Editing a minibinder against a bacterial peptide deformylase

The surface that the binder covered was mostly one helical stretch of the target, rich in lysine and arginine with hydrophobic side chains among them, together with a neighbouring loop and a bit of strand. The target was peptide deformylase from an Alphaproteobacteria bacterium, and the binder was a 64-residue helical minibinder. Nothing was measured at the bench: all structures and outcomes were computed predictions.

Target sequence: MTVLPIVISPDPRLKQRSEAVASITPDIIALVENMFDTMYASNGIGLAAVQVGVLTRVIVVDTEWHPRERHEHTIAIRGNPIALINPEIIHSSEDERSHDEGCLSFPGHYSEVIRPDSITVRYQNLQGEECTLEATGLLSTCLQHEIDHMNGIVFVDHISRLKREFIMRKLIKAQKNATTFDS

Starting binder sequence: GDDEILDALENEIDFDDKEVDVVLDNADFFKSQGGTKFLRQAVKEIKEQGISVSEWVERKKAAQ

Folding the sequences together gives this model.
Amino acid sequence: MTVLPIVISPDPRLKQRSEAVASITPDIIALVENMFDTMYASNGIGLAAVQVGVLTRVIVVDTEWHPRERHEHTIAIRGNPIALINPEIIHSSEDERSHDEGCLSFPGHYSEVIRPDSITVRYQNLQGEECTLEATGLLSTCLQHEIDHMNGIVFVDHISRLKREFIMRKLIKAQKNATTFDS
Amino acid sequence: GDDEILDALENEIDFDDKEVDVVLDNADFFKSQGGTKFLRQAVKEIKEQGISVSEWVERKKAAQ
């Protein structure tokens, strides 16, 4: 198990476009495993590689997992873990749905975001096979959120300017309080 | 202005993100009614009356 540090807004890497995976190497497989470990340890349901500082088009999701308490620690009971290499949305519904979104890179902040209700995603699995996934509901929202990260788009880009500015002010203030106590 | 309302929400008022969203969705109304003074009135009256920020705003708009 390897839990990686999560990149926190306003780190400029979150606004950068990630590079496509040319081949699925042992390093990519290890990255995916570390991303799952990081996601579960952070109580997330999705994670993009850029959120752990790696600018490559790799995302992981599991919207169906739950924690299990043991006397010494908590473990993650995986639900439906999916690793997506070079994912691409090839269809989006005209119908939209609102979800209260949060992000591990914007800790403590949530806002309503409107997105297509359903999508179809084409991607490669870890064996290099081309796959297609149709998603609705929470999985659809989660996939769209993570795919946005690969394009330097974060969930606050989908909300009003004032709401985004408020969240950014709070994050900057929290960062200053965590790193310095000078007057 | 917008900055005064943002400053109060950030530093003075203990609203959750949904309550903040309601204020910011109605920022022009708050500014027209006295800005941060009106926002402080909202905080006090919401606590006293046990109503949501959304309902408080709707009542105030209807009274105008």

The binder's first helix lay against target Leu162, Glu165, Phe166, Arg169 and Lys173. Its second helix met Leu162, Lys163 and Phe166 and reached the loop residues His109 and Tyr110. Each trial was made from, and compared with, the best design so far, called the parent sequence.

Trial 1 was L6M. Binder Leu6, in the first helix, rested against target Glu165, Phe166 and Arg169. Against the target, the variant was predicted to perform on par with the parent sequence, and the edit was not kept. Methionine held those contacts and also reached Leu162, while binder Glu10 left Arg169, touched Phe166 and formed a salt bridge with Lys173. Either hydrophobic side chain seemed to serve here.

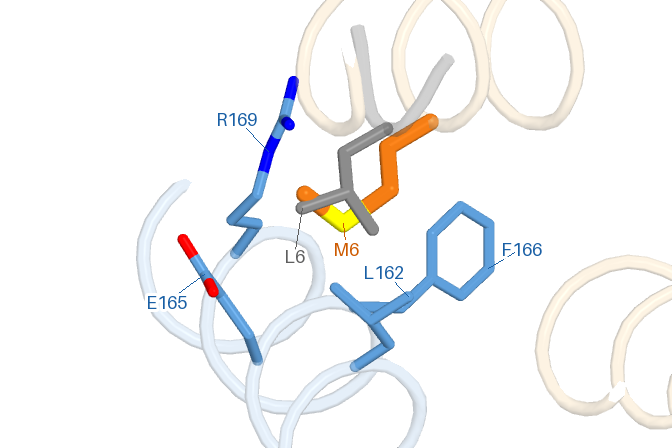
L6M beside target Leu162, Glu165, Phe166 and Arg169, with the old side chain in gray, the new one in orange and target residues in blue. Here and below, any dashes link polar atoms that lie close in one sampled model; a bond that most other predictions lack is treated as absent in the text.

Trial 2 was L24F, in the second helix, where binder Leu24 lay against target Leu162 and Lys163. The modelled interface after L24F was plausibly less stable, and the edit was dropped. The variant could not be placed reliably on the target, so its contacts were unknown. A rigid aromatic ring may have been a poor match for the space that leucine filled.

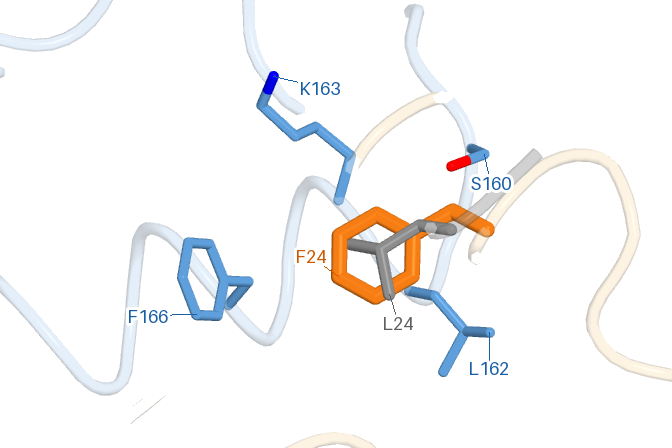
L24F with target Ser160, Leu162, Lys163 and Phe166.

Trial 3 was D21E. Binder Asp21, also in the second helix, touched target Lys163. The variant was predicted to bind about as well as the parent sequence, which stayed unchanged. The longer glutamate kept the contact and added a salt bridge with Lys163. That lysine already paired with binder Asp25, which may be why another acidic partner added little.

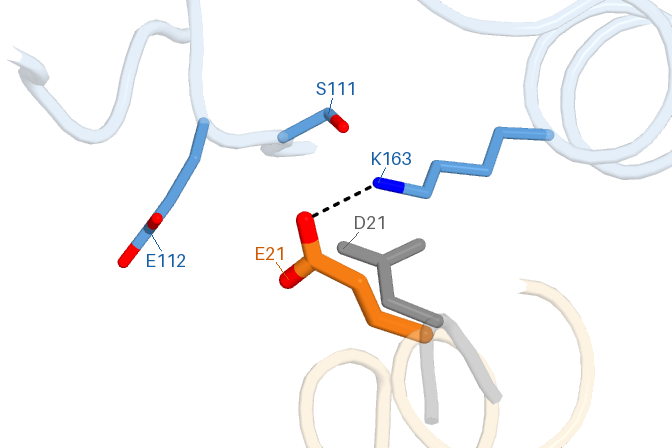
D21E with target Ser111, Glu112 and Lys163.

Trial 4 was N11W. Binder Asn11, in the first helix, made a hydrogen bond to target Lys173. In the prediction, the variant performed far worse than the parent sequence and was discarded. No dependable binding arrangement emerged. Tryptophan lacks the amide oxygen that can accept a hydrogen bond from lysine, and its bulk may also have been hard to accommodate.

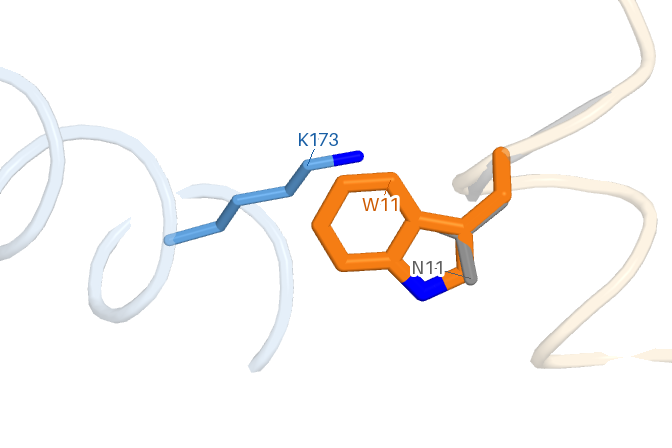
N11W laid onto the parent's pose, with target Lys173.

Trial 5 combined L6M/E10D/D21F. Binder Leu6 lay against target Glu165, Phe166 and Arg169, Glu10 against Arg169 and Lys173, and Asp21 against Lys163. The modelled interface was plausibly far more stable, and this variant became the parent sequence.

Met6 again extended to Leu162. Asp10 stayed against Arg169, formed salt bridges with Arg169, Lys170 and Lys173, and made hydrogen bonds involving backbone with both lysines. Phe21 lay against Ser111, Lys163 and Ile167. Elsewhere, binder Asp3 lost its salt bridge with Arg169, and Leu9 eased away from Phe166. The shorter acid probably sat better among the basic side chains, while the ring covered nonpolar surface that aspartate had not reached. L6M alone had made little difference, but the gain could not be assigned to any single edit.

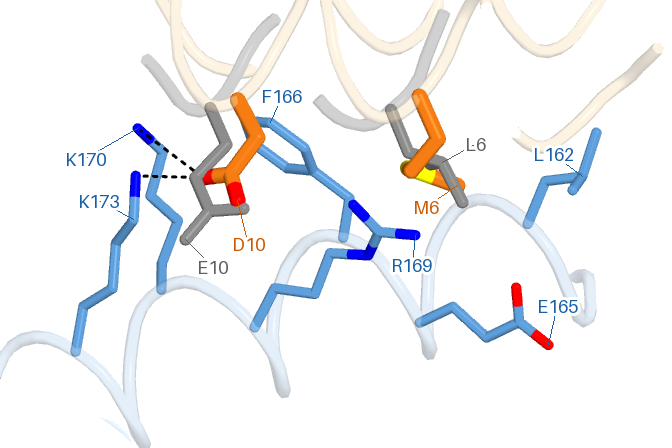
E10D and L6M with target Leu162, Glu165, Phe166, Arg169, Lys170 and Lys173.

Trial 6 was L24T. Binder Leu24 still rested on target Leu162 and Lys163. The variant was expected to bind far less avidly than the parent sequence and was not kept. Its position on the target was uncertain. Threonine is shorter, more polar and less suited to a helix than leucine, so it probably could not supply the same hydrophobic contact.

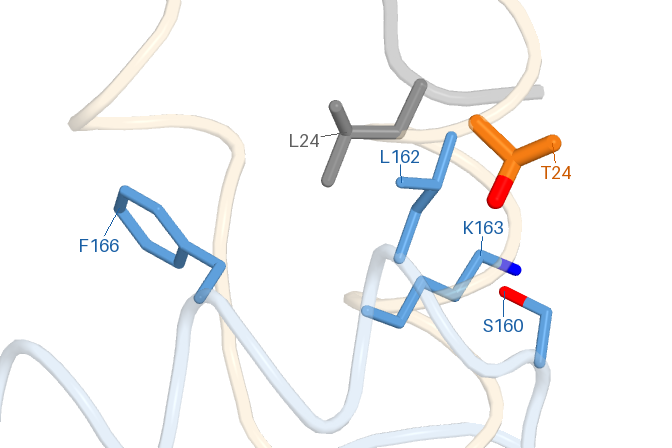
L24T laid onto the parent's pose, with target Ser160, Leu162, Lys163 and Phe166.

Trial 7 was D2E, at the start of the first helix. In the current parent, binder Asp2 formed a salt bridge with target Arg161 and touched Leu162. Predicted performance was level with that of the parent sequence, so aspartate stayed. Glutamate kept both interactions, suggesting that the length of the acid mattered little here.

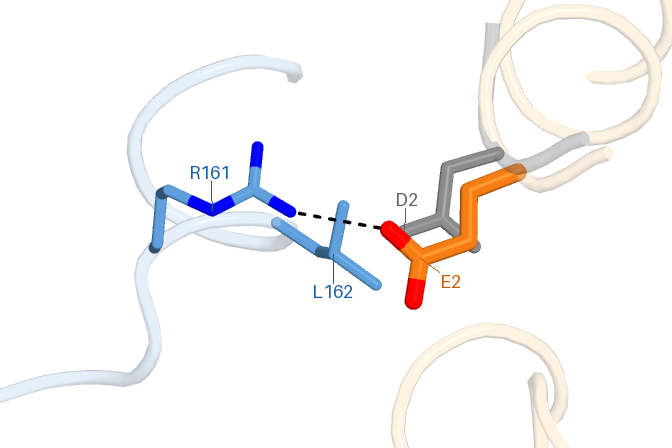
D2E with target Arg161 and Leu162.

Trial 8 combined D7V/L24I/A27I. Binder Asp7 formed a salt bridge with target Arg169, Leu24 lay against Leu162 and Lys163, and Ala27 only grazed Leu162. The computed interface was plausibly much less stable, and none of the edits was carried forward. Ile24 kept leucine's partners, but neither Val7 nor Ile27 held a lasting contact, and binder Asp2 lost its salt bridge with Arg161. The lost charge pairs were a likely cost. The new residues were also all beta-branched, which helices tend to disfavor, and the causes could not be separated.

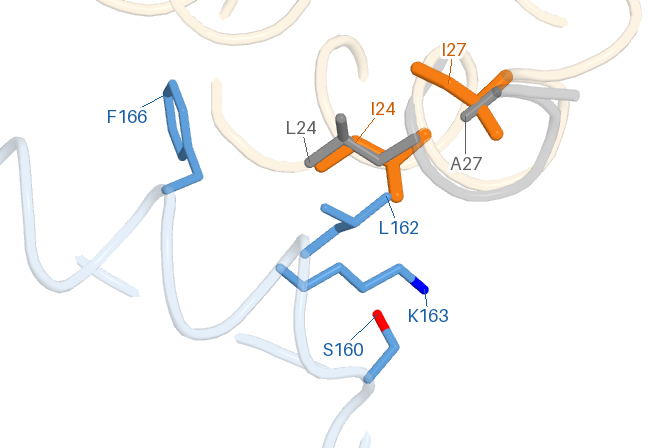
L24I and A27I with target Ser160, Leu162, Lys163 and Phe166.

Trial 9 combined D2N/F21M/A27V. Binder Asp2 paired with target Arg161 and touched Leu162, Phe21 covered Ser111, Lys163 and Ile167, and Ala27 brushed Leu162. The variant was predicted to bind far less avidly than the parent sequence and was set aside. Asn2 kept Leu162 but lost the salt bridge, Met21 kept Lys163 and Ile167 but lost Ser111, and Val27 settled against Leu162. That closer contact apparently did not make up for losing the charge, the ring or both.

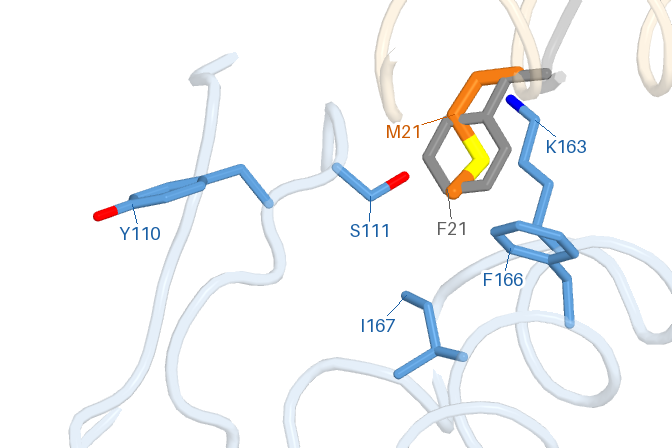
F21M with target Tyr110, Ser111, Lys163, Phe166 and Ile167.

Trial 10 was D17Q. Binder Asp17, in the second helix, made a hydrogen bond to His109 in the target loop. The variant was predicted to perform better than the parent sequence and replaced it. Gln17 kept the bond to His109 and added one to the backbone of Tyr110, a contact that Asp17 had made in the starting design but no longer held. The longer side chain, whose amide can both donate and accept hydrogen bonds, probably reached the loop more comfortably.

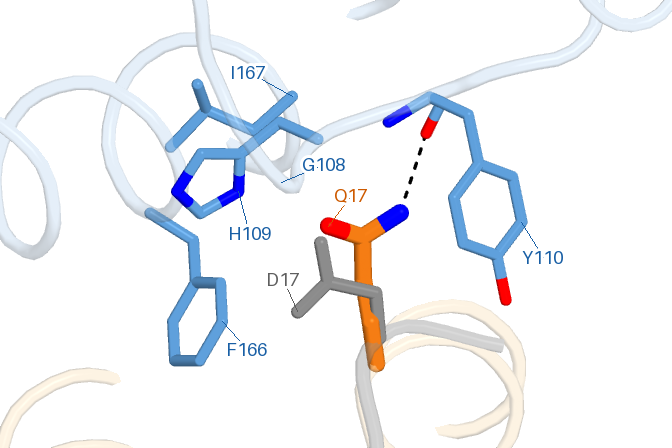
D17Q with target Gly108, His109, Tyr110, Phe166 and Ile167.

Trial 11 combined L9F/V20A/F21K. Binder Leu9 made only slight contact with target Phe166, Val20 lay against that same ring, and Phe21 covered Ser111, Lys163 and Ile167. The predicted interface was plausibly far less stable, and the edits were dropped. The variant had no trustworthy placement, so any explanation was tentative. Alanine would offer Phe166 less surface, lysine would bring positive charge next to Lys163, and the larger residue at position 9 might crowd its neighbours.

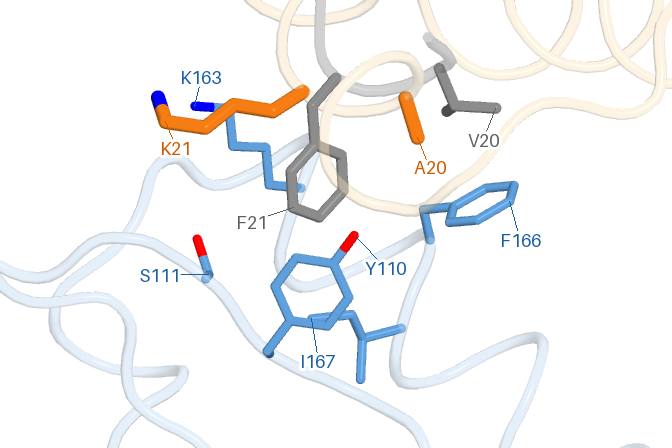
F21K and V20A laid onto the parent's pose, with target Tyr110, Ser111, Lys163, Phe166 and Ile167.

Trial 12 combined F21A/K37E/E58R. Binder Phe21 lay against target Ser111, Lys163 and Ile167, whereas Lys37 in the third helix and Glu58 in the fourth had no lasting contact with the target. The variant was expected to bind less avidly than the parent sequence and was not kept.

Ala21 only skimmed Lys163, and Glu37 and Arg58 stayed out of the interface. Binder Leu9 and Asp10 gained contact with Phe166, and Gln17 bonded to the backbone of Gly108. However, Asp10 lost its contact and salt bridge with Arg169 and its backbone hydrogen bond with Lys170. Removing the ring was the most direct explanation, although the distant charge reversals could not be ruled out.

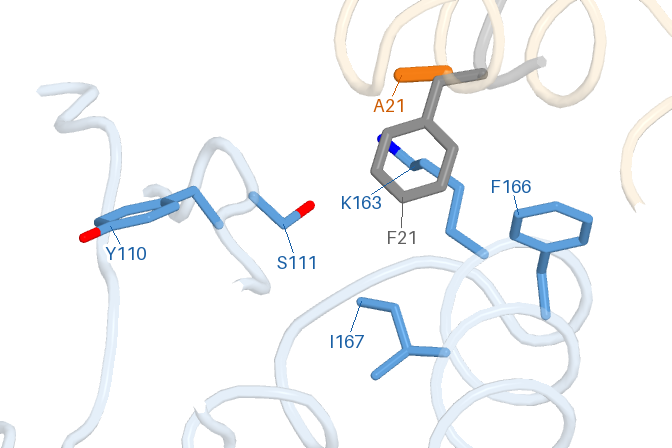
F21A with target Tyr110, Ser111, Lys163, Phe166 and Ile167.

Trial 13 combined D2G/N11H/L24E. Binder Asp2 met target Arg161 and Leu162, Asn11 bonded to Lys173, and Leu24 rested on Leu162 and Lys163. Computed performance fell far below that of the parent sequence, and the variant was discarded. Its binding arrangement was unresolved. The edits removed an acid beside Arg161, altered a partner of Lys173 and put a charge in a hydrophobic position, and any of these could have contributed.

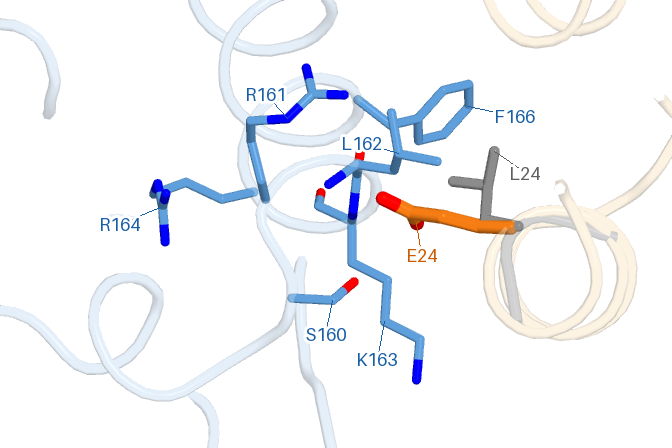
L24E laid onto the parent's pose, with target Ser160, Arg161, Leu162, Lys163, Arg164 and Phe166.

Trial 14 was L24M, again replacing the binder leucine that lay against target Leu162 and Lys163. The modelled interface was plausibly less stable, so leucine stayed. Met24 kept both partners and also reached Phe166, so the contacts did not explain the decline. Together with the phenylalanine and threonine variants, the result suggested that leucine's particular shape mattered.

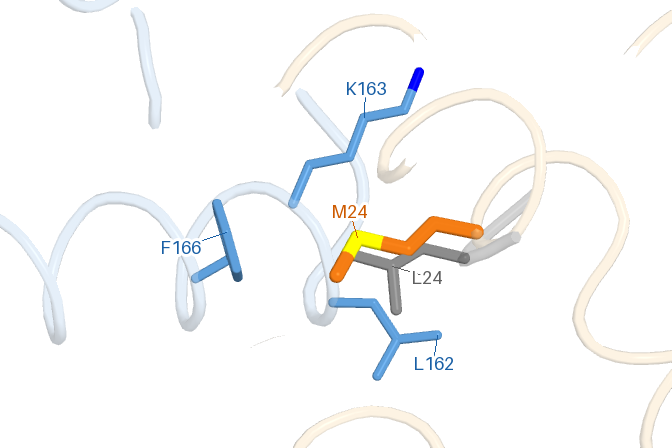
L24M with target Leu162, Lys163 and Phe166.

Trial 15 was D25N. Binder Asp25, in the second helix, formed a salt bridge with target Lys163. The variant was predicted to bind less avidly than the parent sequence and was dropped. Asn25 still reached Lys163, but through a hydrogen bond alone. Because the two side chains are nearly the same size, the missing negative charge was the likely cause.

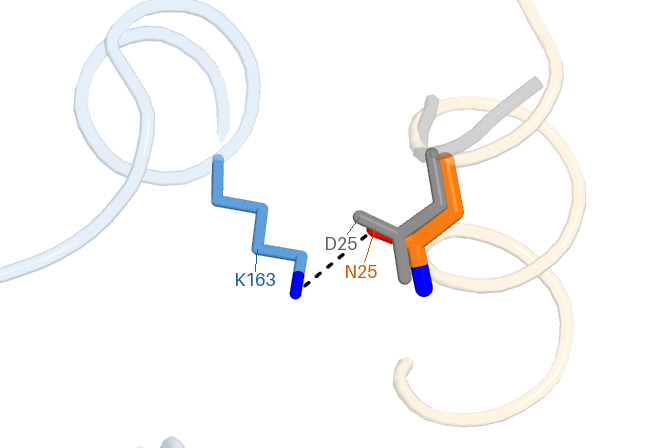
D25N with target Lys163.

Trial 16 combined D2K/L9V/L24I. Binder Asp2 paired with target Arg161 and touched Leu162, Leu9 grazed Phe166, and Leu24 lay against Leu162 and Lys163. The variant was predicted to perform far worse than the parent sequence and was not kept. Lys2 kept Leu162 but lost the salt bridge, Val9 made no lasting contact, and Ile24 kept leucine's partners. Binder Gln17 gained contact with Phe166, while Asp10 lost its backbone hydrogen bond with Lys170. A positive charge near Arg161 was a plausible cost, though the other edits may have shared the blame.

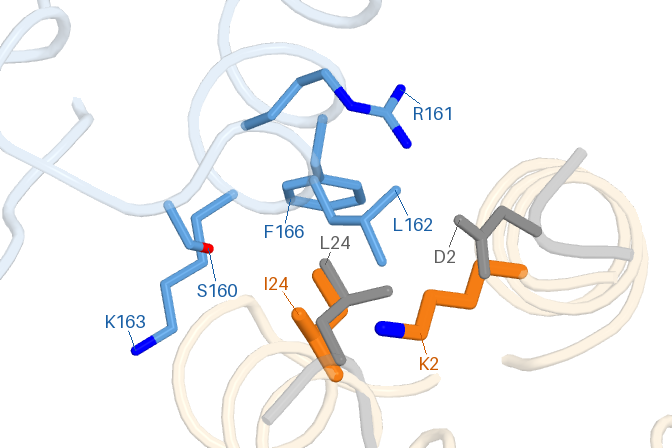
L24I and D2K with target Ser160, Arg161, Leu162, Lys163 and Phe166.

The best design overall came from trial 10 and carried L6M/E10D/D17Q/D21F. It was predicted to perform far better than the starting design, and its interface was modelled with confidence.

Final binder sequence: GDDEIMDALDNEIDFDQKEVFVVLDNADFFKSQGGTKFLRQAVKEIKEQGISVSEWVERKKAAQ

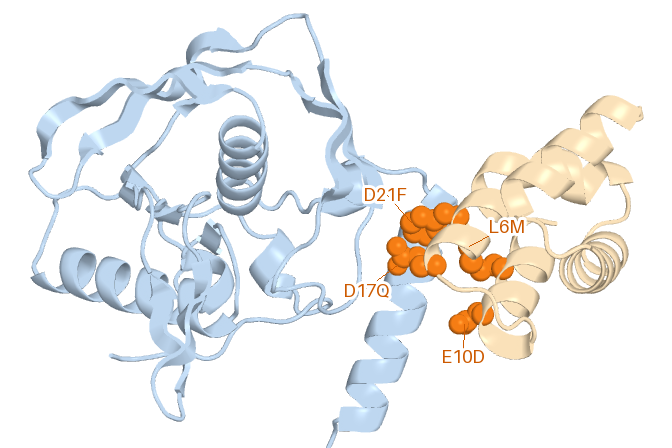
The whole final complex, with the target in pale blue, the binder in pale orange and the side chains that differ from the start as orange spheres.

For this target, the predictions favored a hydrophobic centre bordered by acids. In the centre, binder Met6, Val20, Phe21 and Leu24 covered target Leu162, Lys163, Phe166 and Ile167. Position 24 was best left as leucine, since every variant that changed it fared worse. Position 6 took leucine or methionine. Position 21 appeared to prefer an aromatic ring reaching Ser111 and Ile167, although that ring was only added or removed alongside other edits.

Around the centre, the predictions favored aspartate or glutamate at binder position 2 for target Arg161, aspartate at 7 for Arg169, aspartate at 10 for Arg169, Lys170 and Lys173, and aspartate at 25 for Lys163. The evidence for charge was cleanest at position 25, and elsewhere came from combined edits. Amides suited the edges, with Asn11 facing Lys173 and Gln17 meeting His109 and the backbone of Tyr110. The predictions argued against neutralizing these acids, placing lysine opposite the target's basic residues, putting tryptophan at position 11, or assuming that an added contact meant a better design.